# A nanobody against a DeoR family regulator from Vibrio taketomensis

The starting design was a 118-residue nanobody directed at a DeoR family transcriptional regulator from Vibrio taketomensis, whose sequence here may represent a single domain. All structures and binding effects described are computed estimates, which only experiment could confirm.

Target sequence: MLAQQRKSIIEAMVKEKGSLKVSDLSEEFNVSQETIRRDIDKLQEECTNIVKIHGGVCYVSDNGVPSTVRKNLLVEEKLELAKISFFN

Starting nanobody: EVQLVESGGGLVQAGGSLRLSCAASGSGYSLNDPRWYRQAPGKQRELVASITDTGYIKYVDSVKGRFTISRDNAENTLYLQMNSLKPEDTAVYYCWDIDDDDGIRYYWGQGTQVTVSS

Here is the predicted structure of the unmutated complex.
């Protein structure tokens, strides 16, 4: 599989799932974790909706809201509390 | 608790310059891939500039050549040098960062007002 094809698939997967781990992508594509990290670095350069995080990658909306907030209700609740604290 | 605190905004004439700072604090927190966003009255918040942990920089087209994003990892601070300011740059400017220490977390600063008079 060409590196460009792999990057396109990773982008689509992250957009759909909200976030993915480097280790899971390494297994999925049967490539080293270093190869996956390079792909993520390039995706982040190409797309402002792709953001590298510790051990993984996530999708962020145009206004800065991570998609994974919907999948992690506790994280979403903490983010809302942080917004409230900021404006107090 | 992580806090992002912006400073350096103000009133400036068109063609002028401002330097924004965003100081990040919190036990053990370091800026990851921080960004500047801005929001003009009645408009949606938009990305202005980003800088990755590897030093890759991206700007929205309307500020290219006029704005310079930078970071000082030792001071845990993000900067935006804004030159050749235009009335269209008038907005509240926000610092943003994201982290995953035990679940995804993202942070906004309180914002700093930039007003460019003609």
């Amino acid at each position: 599989m060409l590196a460009q094809q792999r990057k396109s698939i990773i982008e689509a997967m992250v957009k759909e799932k909200g976030s993915l781990k480097v280790s899971d992508l390494s297994e999925e594509f049967n490539v080293s974790q270093e190869t996956i990290r390079r792909d993520i670095d390039k995706l982040q350069e190409e797309c402002t909706n792709i953001v590298k995080i510790h051990g993984g990658v996530c999708y962020v909306s145009d206004n800065g809201v991570p998609s994974t907030v919907r999948k992690n209700l506790l994280v979403e609740e903490k983010l809302e509390l942080a917004k409230i604290s900021f404006f107090n | 608790e992580v806090q992002l605190v912006e400073s350096g905004g103000g009133l400036v004439q068109a063609g002028g310059s401002l330097r924004l700072s965003c100081a990040a604090s919190g036990s053990g927190y370091s800026l990851n891939d921080p960004r500047w966003y801005r929001q003009a009255p009645g408009k949606q918040r938009e990305l202005v500039a980003s800088i990755t942990d590897t030093g890759y920089i991206k700007y929205v087209d309307s500020v290219k050549g006029r704005f310079t994003i930078s970071r000082d990892n030792a001071e845990n601070t993000l900067y935006l040098q804004m030159n050749s300011l235009k009335p269209e740059d008038t907005a509240v400017y926000y610092c943003w960062d994201i982290d995953d220490d035990d679940g995804i977390r993202y942070y906004w600063g309180q914002g700093t007002q930039v007003t460019v008079s003609s």

Residues are numbered sequentially along each chain, not by an antibody scheme. The binder's CDR1 and CDR2 met a target helix bearing Gln44, Glu45 and Glu46, the loop after it at Thr48, and a strand at Lys52. CDR3 lay over a largely nonpolar surface formed by the target's Ile53, Val60 and Pro66. The binder's framework residues Tyr37 and Trp108 rested against the target loop around Gly64. Each round altered the working design, meaning the best so far, and was judged against it.

## Round 1: Tyr56→Pro

The binder's Tyr56, in CDR2, lay against Glu45 on the target helix. All told, the Tyr56→Pro variant was predicted to bind more weakly, and it was set aside.

No reliable pose emerged. Proline removes the broad ring that can cover a glutamate's methylene groups and also constrains the backbone, and either effect may have unsettled CDR2.

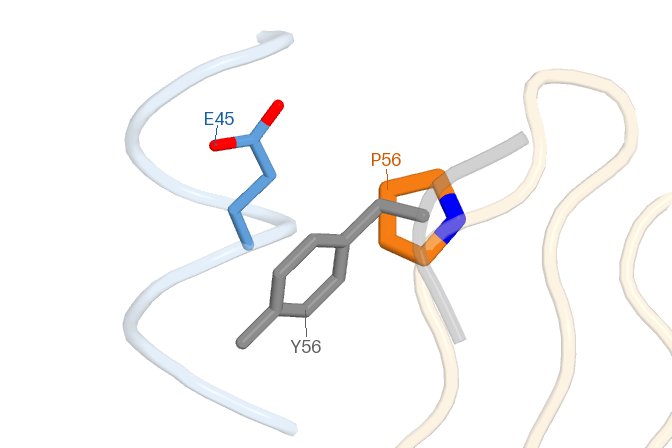
Tyr56→Pro beside target Glu45, with the old side chain gray, the new one orange and target residues blue. Each close-up shows one of several predicted models, with close polar atoms joined by dashes; the text follows the consensus of the predictions, so the two can differ.

## Round 2: Arg35→Leu + Tyr56→Lys

Arg35, in CDR1, hydrogen-bonded to the backbone of target Thr48, while Tyr56 covered target Glu45. With both mutations present, the binder's hold was expected to loosen greatly, so neither was kept.

The complex could not be modelled with confidence. Leucine has no side-chain donor to replace arginine's, and any attraction between lysine and the glutamate apparently did not compensate. Their separate effects are unknown.

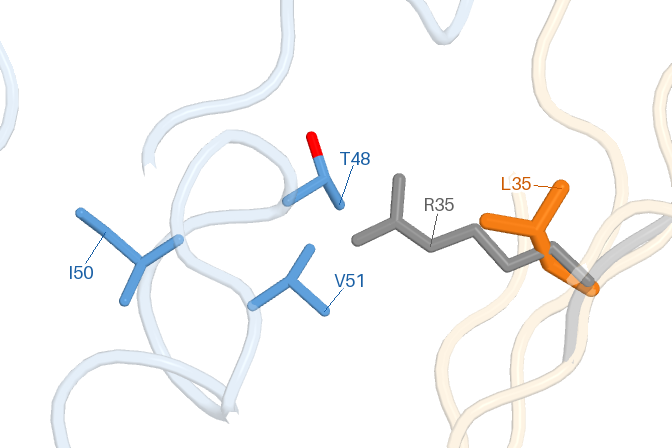
Arg35→Leu near target Thr48, Ile50 and Val51, with the variant laid onto the earlier design's pose.

## Round 3: Ile104→Glu

Ile104, in CDR3, nestled against the target's Ile53 and Thr68. The computed verdict on Ile104→Glu was weaker binding, and isoleucine stayed.

The pose shifted, and the glutamate only grazed target Thr68 and Val69. The binder's Asp100 left target Ile53 and formed a backbone hydrogen bond with His54, while binder Gly103 bonded to target Thr68. These gains probably could not repay the exchange of a nonpolar contact for a carboxylate, which prefers water.

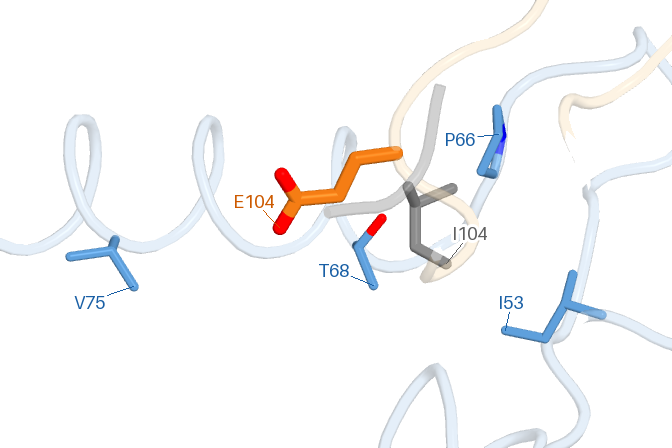
Ile104→Glu among target Ile53, Pro66, Thr68 and Val75.

## Round 4: Arg35→Tyr + Thr52→Asn

Arg35 bonded to the target backbone at Thr48, and Thr52, in CDR2, touched target Gln44. Per the model, the pair probably impaired recognition severely, and it was dropped.

There was no dependable pose to inspect. A rigid tyrosine may be unable to place a donor where arginine did, and asparagine lacks threonine's methyl group, but the loss cannot be assigned to either alone.

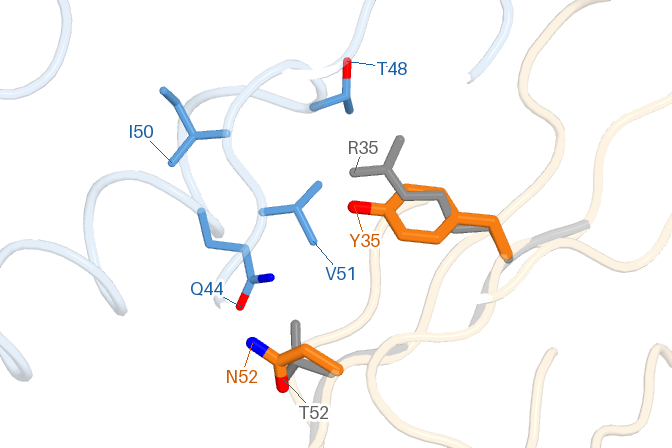
Arg35→Tyr + Thr52→Asn near target Gln44, Thr48, Ile50 and Val51, with the variant laid onto the earlier design's pose.

## Round 5: Lys58→Tyr + Arg105→Met

Lys58, in CDR2, hydrogen-bonded to the backbone of target Glu45 and Glu46 and leaned on Thr48. Arg105, in CDR3, had no lasting target contact. As for this pair, predicted binding suffered greatly, and the working design stood.

The variant's placement was uncertain. Lysine suits the carboxyl end of a helix, where free carbonyls welcome a positively charged donor. Its removal is the likelier cause, though it was not tested alone.

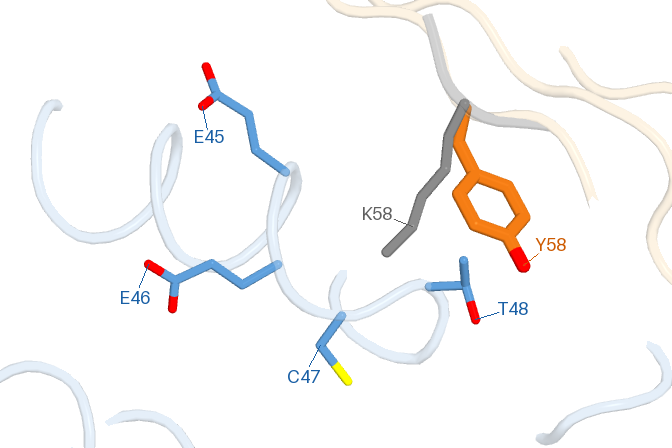
Lys58→Tyr near target Glu45, Glu46, Cys47 and Thr48, with the variant laid onto the earlier design's pose.

## Round 6: Ile104→Asn

This round returned to Ile104 and its contacts with target Ile53 and Thr68. Overall, the Ile104→Asn variant was computed to bind more weakly and was not retained.

It settled into no trustworthy pose. Since a neutral amide had now lost ground as the carboxylate had, the position probably needed nonpolar surface, and charge was not the whole problem.

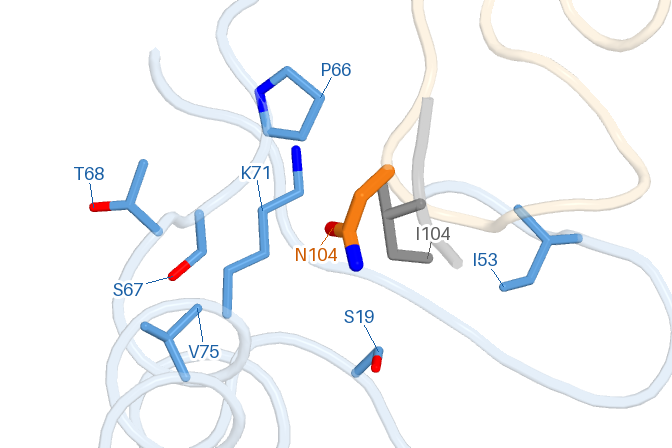
Ile104→Asn with nearby target residues including Ile53, Pro66 and Thr68.

## Round 7: Arg35→Tyr + Tyr106→Arg

Arg35 supplied its hydrogen bond to target Thr48, and Tyr106, in CDR3, lay on target Pro66. With these two mutations, the modelled grip slackened sharply, and both were discarded.

Again the pose was unresolved. A charged arginine may be a poor partner for proline's nonpolar ring. However, every variant lacking Arg35 had fared badly, so that loss alone might have sufficed.

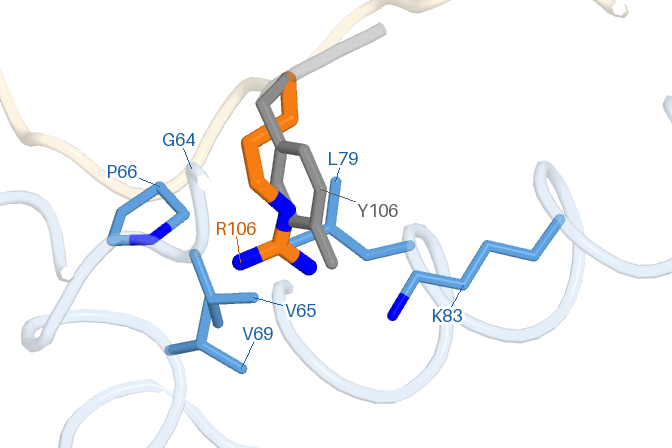
Tyr106→Arg near target Gly64, Val65, Pro66 and Val69, with the variant laid onto the earlier design's pose.

## Round 8: Asn32→Asp + Tyr56→Ala

Asn32, in CDR1, just brushed target Lys52, and Tyr56 rested on target Glu45. The prediction was for weaker binding than the working design, which remained in place.

Asp32 found no stable partner, while Ala56 still touched the glutamate in a shifted pose. The binder's Ile98 gained target Val51 and its Asp100 hydrogen-bonded to target His54, but its Ile104 lost target Thr68. Alanine's smaller surface may have contributed, as may the added negative charge.

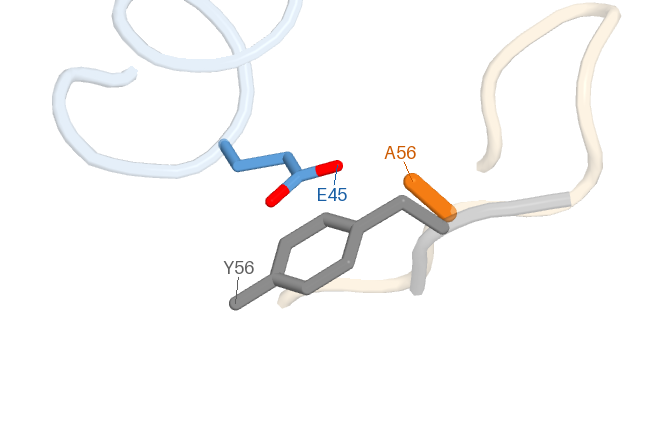
Tyr56→Ala beside target Glu45.

## Round 9: Asp53→Ile + Thr54→Gly + Arg105→Met

In CDR2, Asp53 formed a salt bridge with target Lys52, which Thr54 touched only lightly. Arg105 had no regular partner. According to the model, the three mutations probably impaired recognition, and none was adopted.

None of the new residues engaged the target steadily. The binder's Ile98 and Asp100 picked up target Val51 and His54, respectively. The lost salt bridge is the most direct explanation, although glycine may also have loosened the loop.

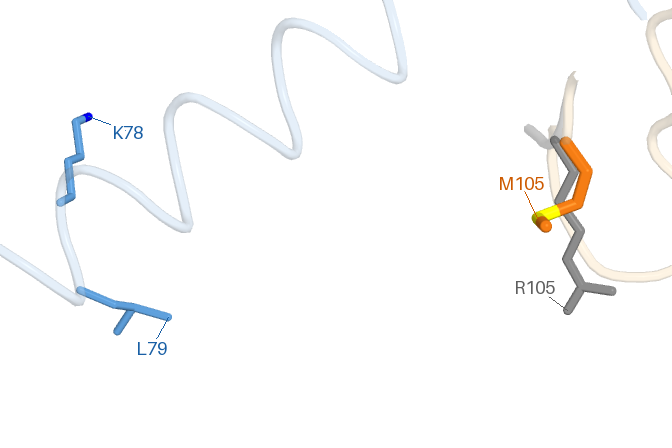
Arg105→Met with target Lys78 and Leu79.

## Round 10: Thr52→Ser + Thr54→Trp

The binder's Thr52 sat against target Gln44, and Thr54 skimmed target Lys52. On the matter of this pair, computed binding suffered heavily, and both threonines stayed.

No convincing complex was obtained. Serine gives up a methyl group, while tryptophan adds considerable bulk near the target helix. Lost contact and crowding are both plausible causes.

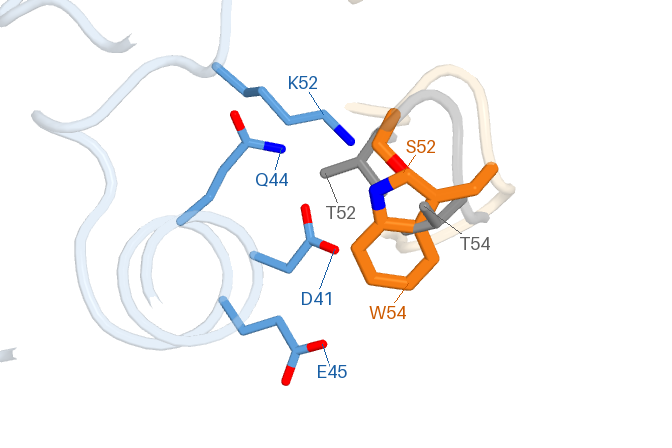
Thr52→Ser + Thr54→Trp near target Asp41, Gln44, Glu45 and Lys52.

## Round 11: Asp33→Asn + Asp101→Gly

Asp33, in CDR1, hydrogen-bonded to target Gln44, whereas Asp101, in CDR3, made no persistent contact. All told, the variant was predicted to bind far more strongly, and it became the working design.

Asn33 lay against the glutamine and hydrogen-bonded to the backbone of target Lys52, while Gly101 remained free. The binder's Trp96 and Ile98 both gained target Val51. Its Ile104 lost target Thr68, and its Asp53 came close to the like charge of target Asp41.

Unlike aspartate, asparagine can donate a hydrogen bond to a backbone carbonyl, which may explain the gain. Shedding two negative charges near an acidic helix, or freeing CDR3 with glycine, could also have helped. Neither mutation was isolated.

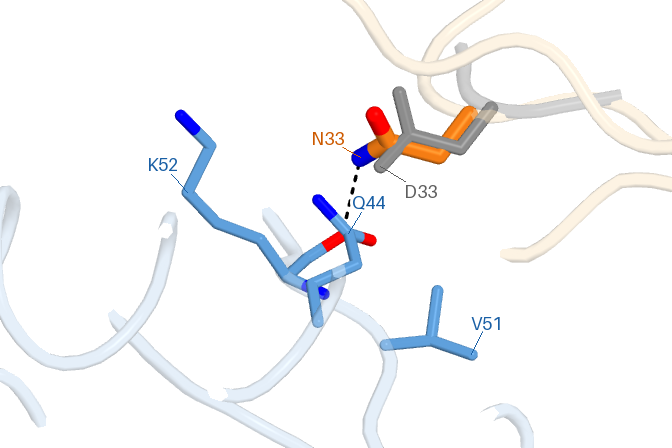
Asp33→Asn with target Gln44, Val51 and Lys52.

## Round 12: Arg35→Lys + Thr54→Val + Ile98→Tyr

Arg35 still bonded to target Thr48, and Thr54 now grazed target Asp41 and Lys52. Ile98, in CDR3, sat among the target's Val51, Ile53, Cys58 and Pro66. With all three replaced, the hold was expected to loosen drastically, and the variant was abandoned.

Its pose could not be established. Tyrosine may have overfilled the nonpolar site, lysine may have missed arginine's bond, and valine removed a hydroxyl near charged residues. The round could not distinguish these possibilities.

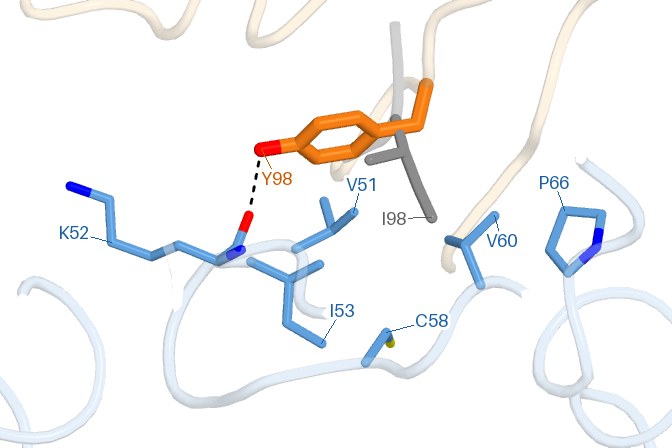
Ile98→Tyr among target Val51, Lys52, Ile53, Cys58, Val60 and Pro66.

## Round 13: Arg105→Lys

Arg105 remained without a steady partner on the target. Binding was computed to be about the same with Arg105→Lys, and the working design kept its arginine.

Lysine likewise stayed clear of the target, as befits a charge-preserving exchange outside the interface.

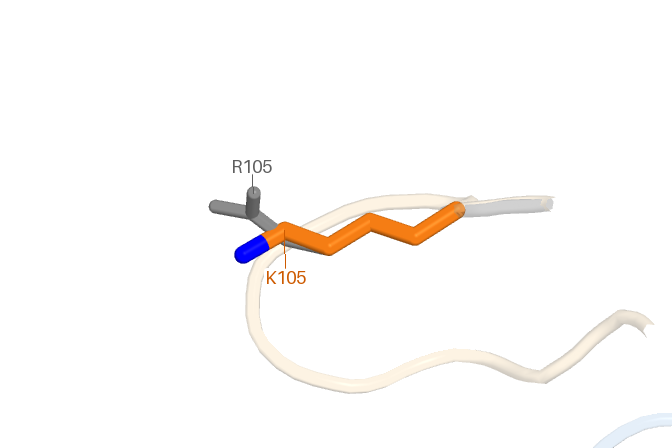
Arg105→Lys, with no target residue close enough to be drawn.

## Round 14: Tyr56→Ile

Tyr56 continued to lie against target Glu45. In the model, Tyr56→Ile probably impaired recognition greatly, so tyrosine was retained.

Isoleucine still touched the glutamate, and the contacts do not explain so large a loss. Taken with the proline, lysine and alanine variants, the result suggests that tyrosine's flat ring or its hydroxyl mattered.

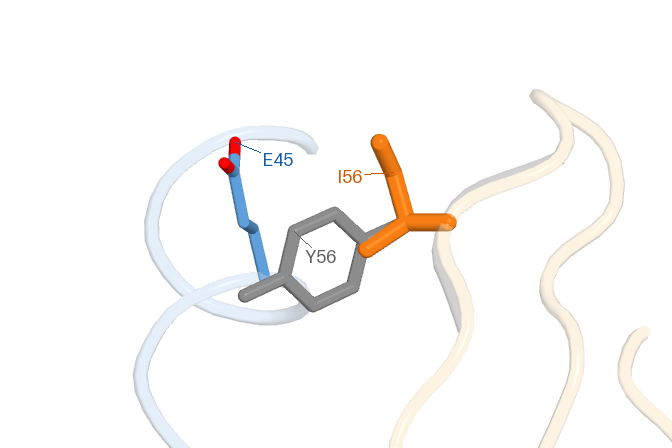
Tyr56→Ile beside target Glu45, with the old binder laid onto the new pose.

## Round 15: Ile98→Val

Ile98 touched the target's Val51, Ile53, Cys58 and Pro66. Where Ile98→Val was concerned, predicted binding improved, and the mutation was carried forward.

Valine kept the first three contacts and gave up the proline. The binder's Tyr106 gained target Val60, while its Ile104 lost target Cys58. Trimming one carbon may have let CDR3 settle more comfortably, although the contacts alone show no obvious advantage.

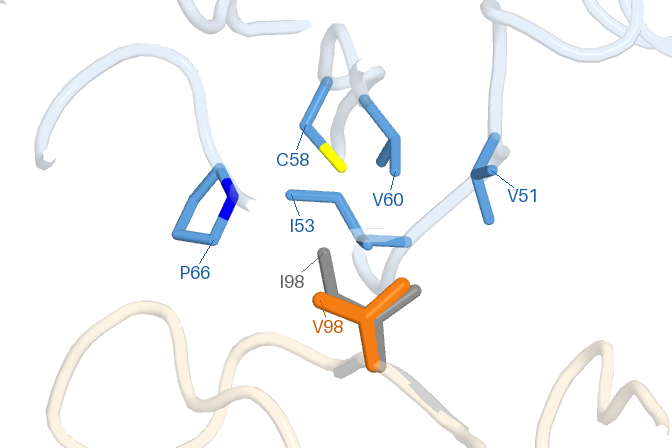
Ile98→Val among target Val51, Ile53, Cys58, Val60 and Pro66.

## Round 16: Ser30→Arg + Val98→Met + Tyr106→Val

Ser30, in CDR1, had no stable target contact. Val98 touched target Val51, Ile53 and Cys58, and Tyr106 covered target Val60 and Pro66. Taken together, the mutations were predicted to strengthen binding, and all three entered the working design.

Arg30 found no lasting partner. Met98 met target Val51, Cys58 and Val60, while Val106 kept only Pro66. The binder's Ile104 regained target Cys58, and its Asp100 left target Ile53. Flexible methionine may have used room vacated by the tyrosine, but no single mutation can be credited.

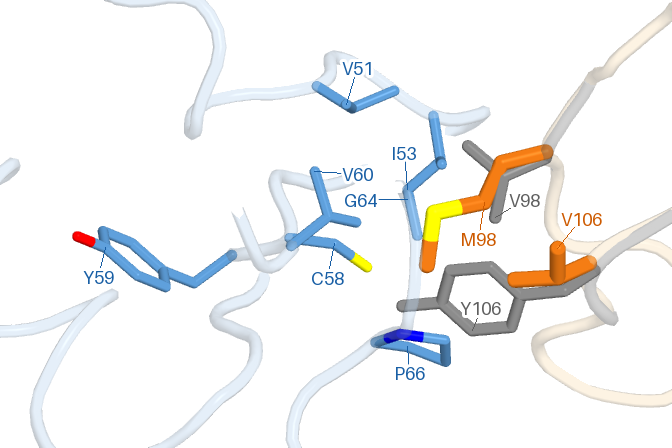
Val98→Met + Tyr106→Val with target residues including Val51, Ile53, Cys58, Val60 and Pro66.

## The resulting design

The best design overall came from round 16 and carried Ser30→Arg + Asp33→Asn + Ile98→Met + Asp101→Gly + Tyr106→Val relative to the start. It was predicted to bind far more strongly than the starting nanobody, with a confidently modelled interface.

Final nanobody: EVQLVESGGGLVQAGGSLRLSCAASGSGYRLNNPRWYRQAPGKQRELVASITDTGYIKYVDSVKGRFTISRDNAENTLYLQMNSLKPEDTAVYYCWDMDDGDGIRVYWGQGTQVTVSS

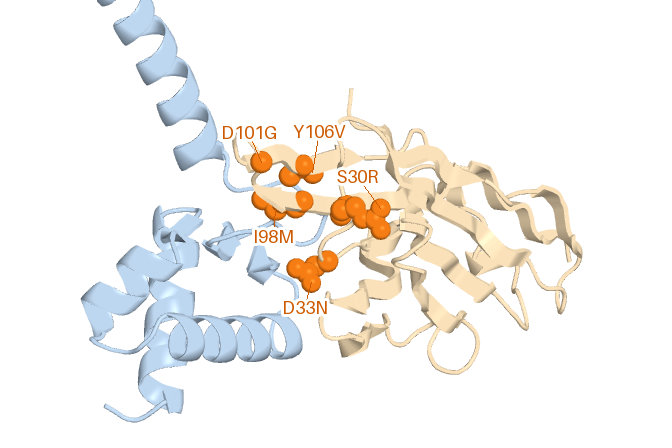
The whole final complex, with the target pale blue, the binder pale orange and side chains that differ from the start as orange spheres.

## What the target wants from a binder

The predictions favor hydrogen bonds to the target's exposed backbone. In the final model, the binder's Asn32 and Asn33 reached it at Lys52, Arg35 at Thr48, Lys58 at Glu45, Arg45 at Asn63, Trp96 at Gly64 and Asp99 at His54. They also favor keeping binder Tyr56 over target Glu45, binder Thr52 against target Gln44, and the salt bridge from binder Asp53 to target Lys52.

Across the target's Val51, Ile53, Cys58, Val60 and Pro66, the predictions favor nonpolar side chains that fit together: Trp96, valine or methionine at binder position 98, and Ile104. Valine served at position 106 alongside Met98.

They most directly disfavor polar residues at binder position 104 and replacement of Tyr56. Removing Arg35, Thr52, Asp53 or Lys58, or placing an aromatic ring at 54 or 98, also appears risky, though those changes were seen only in combination.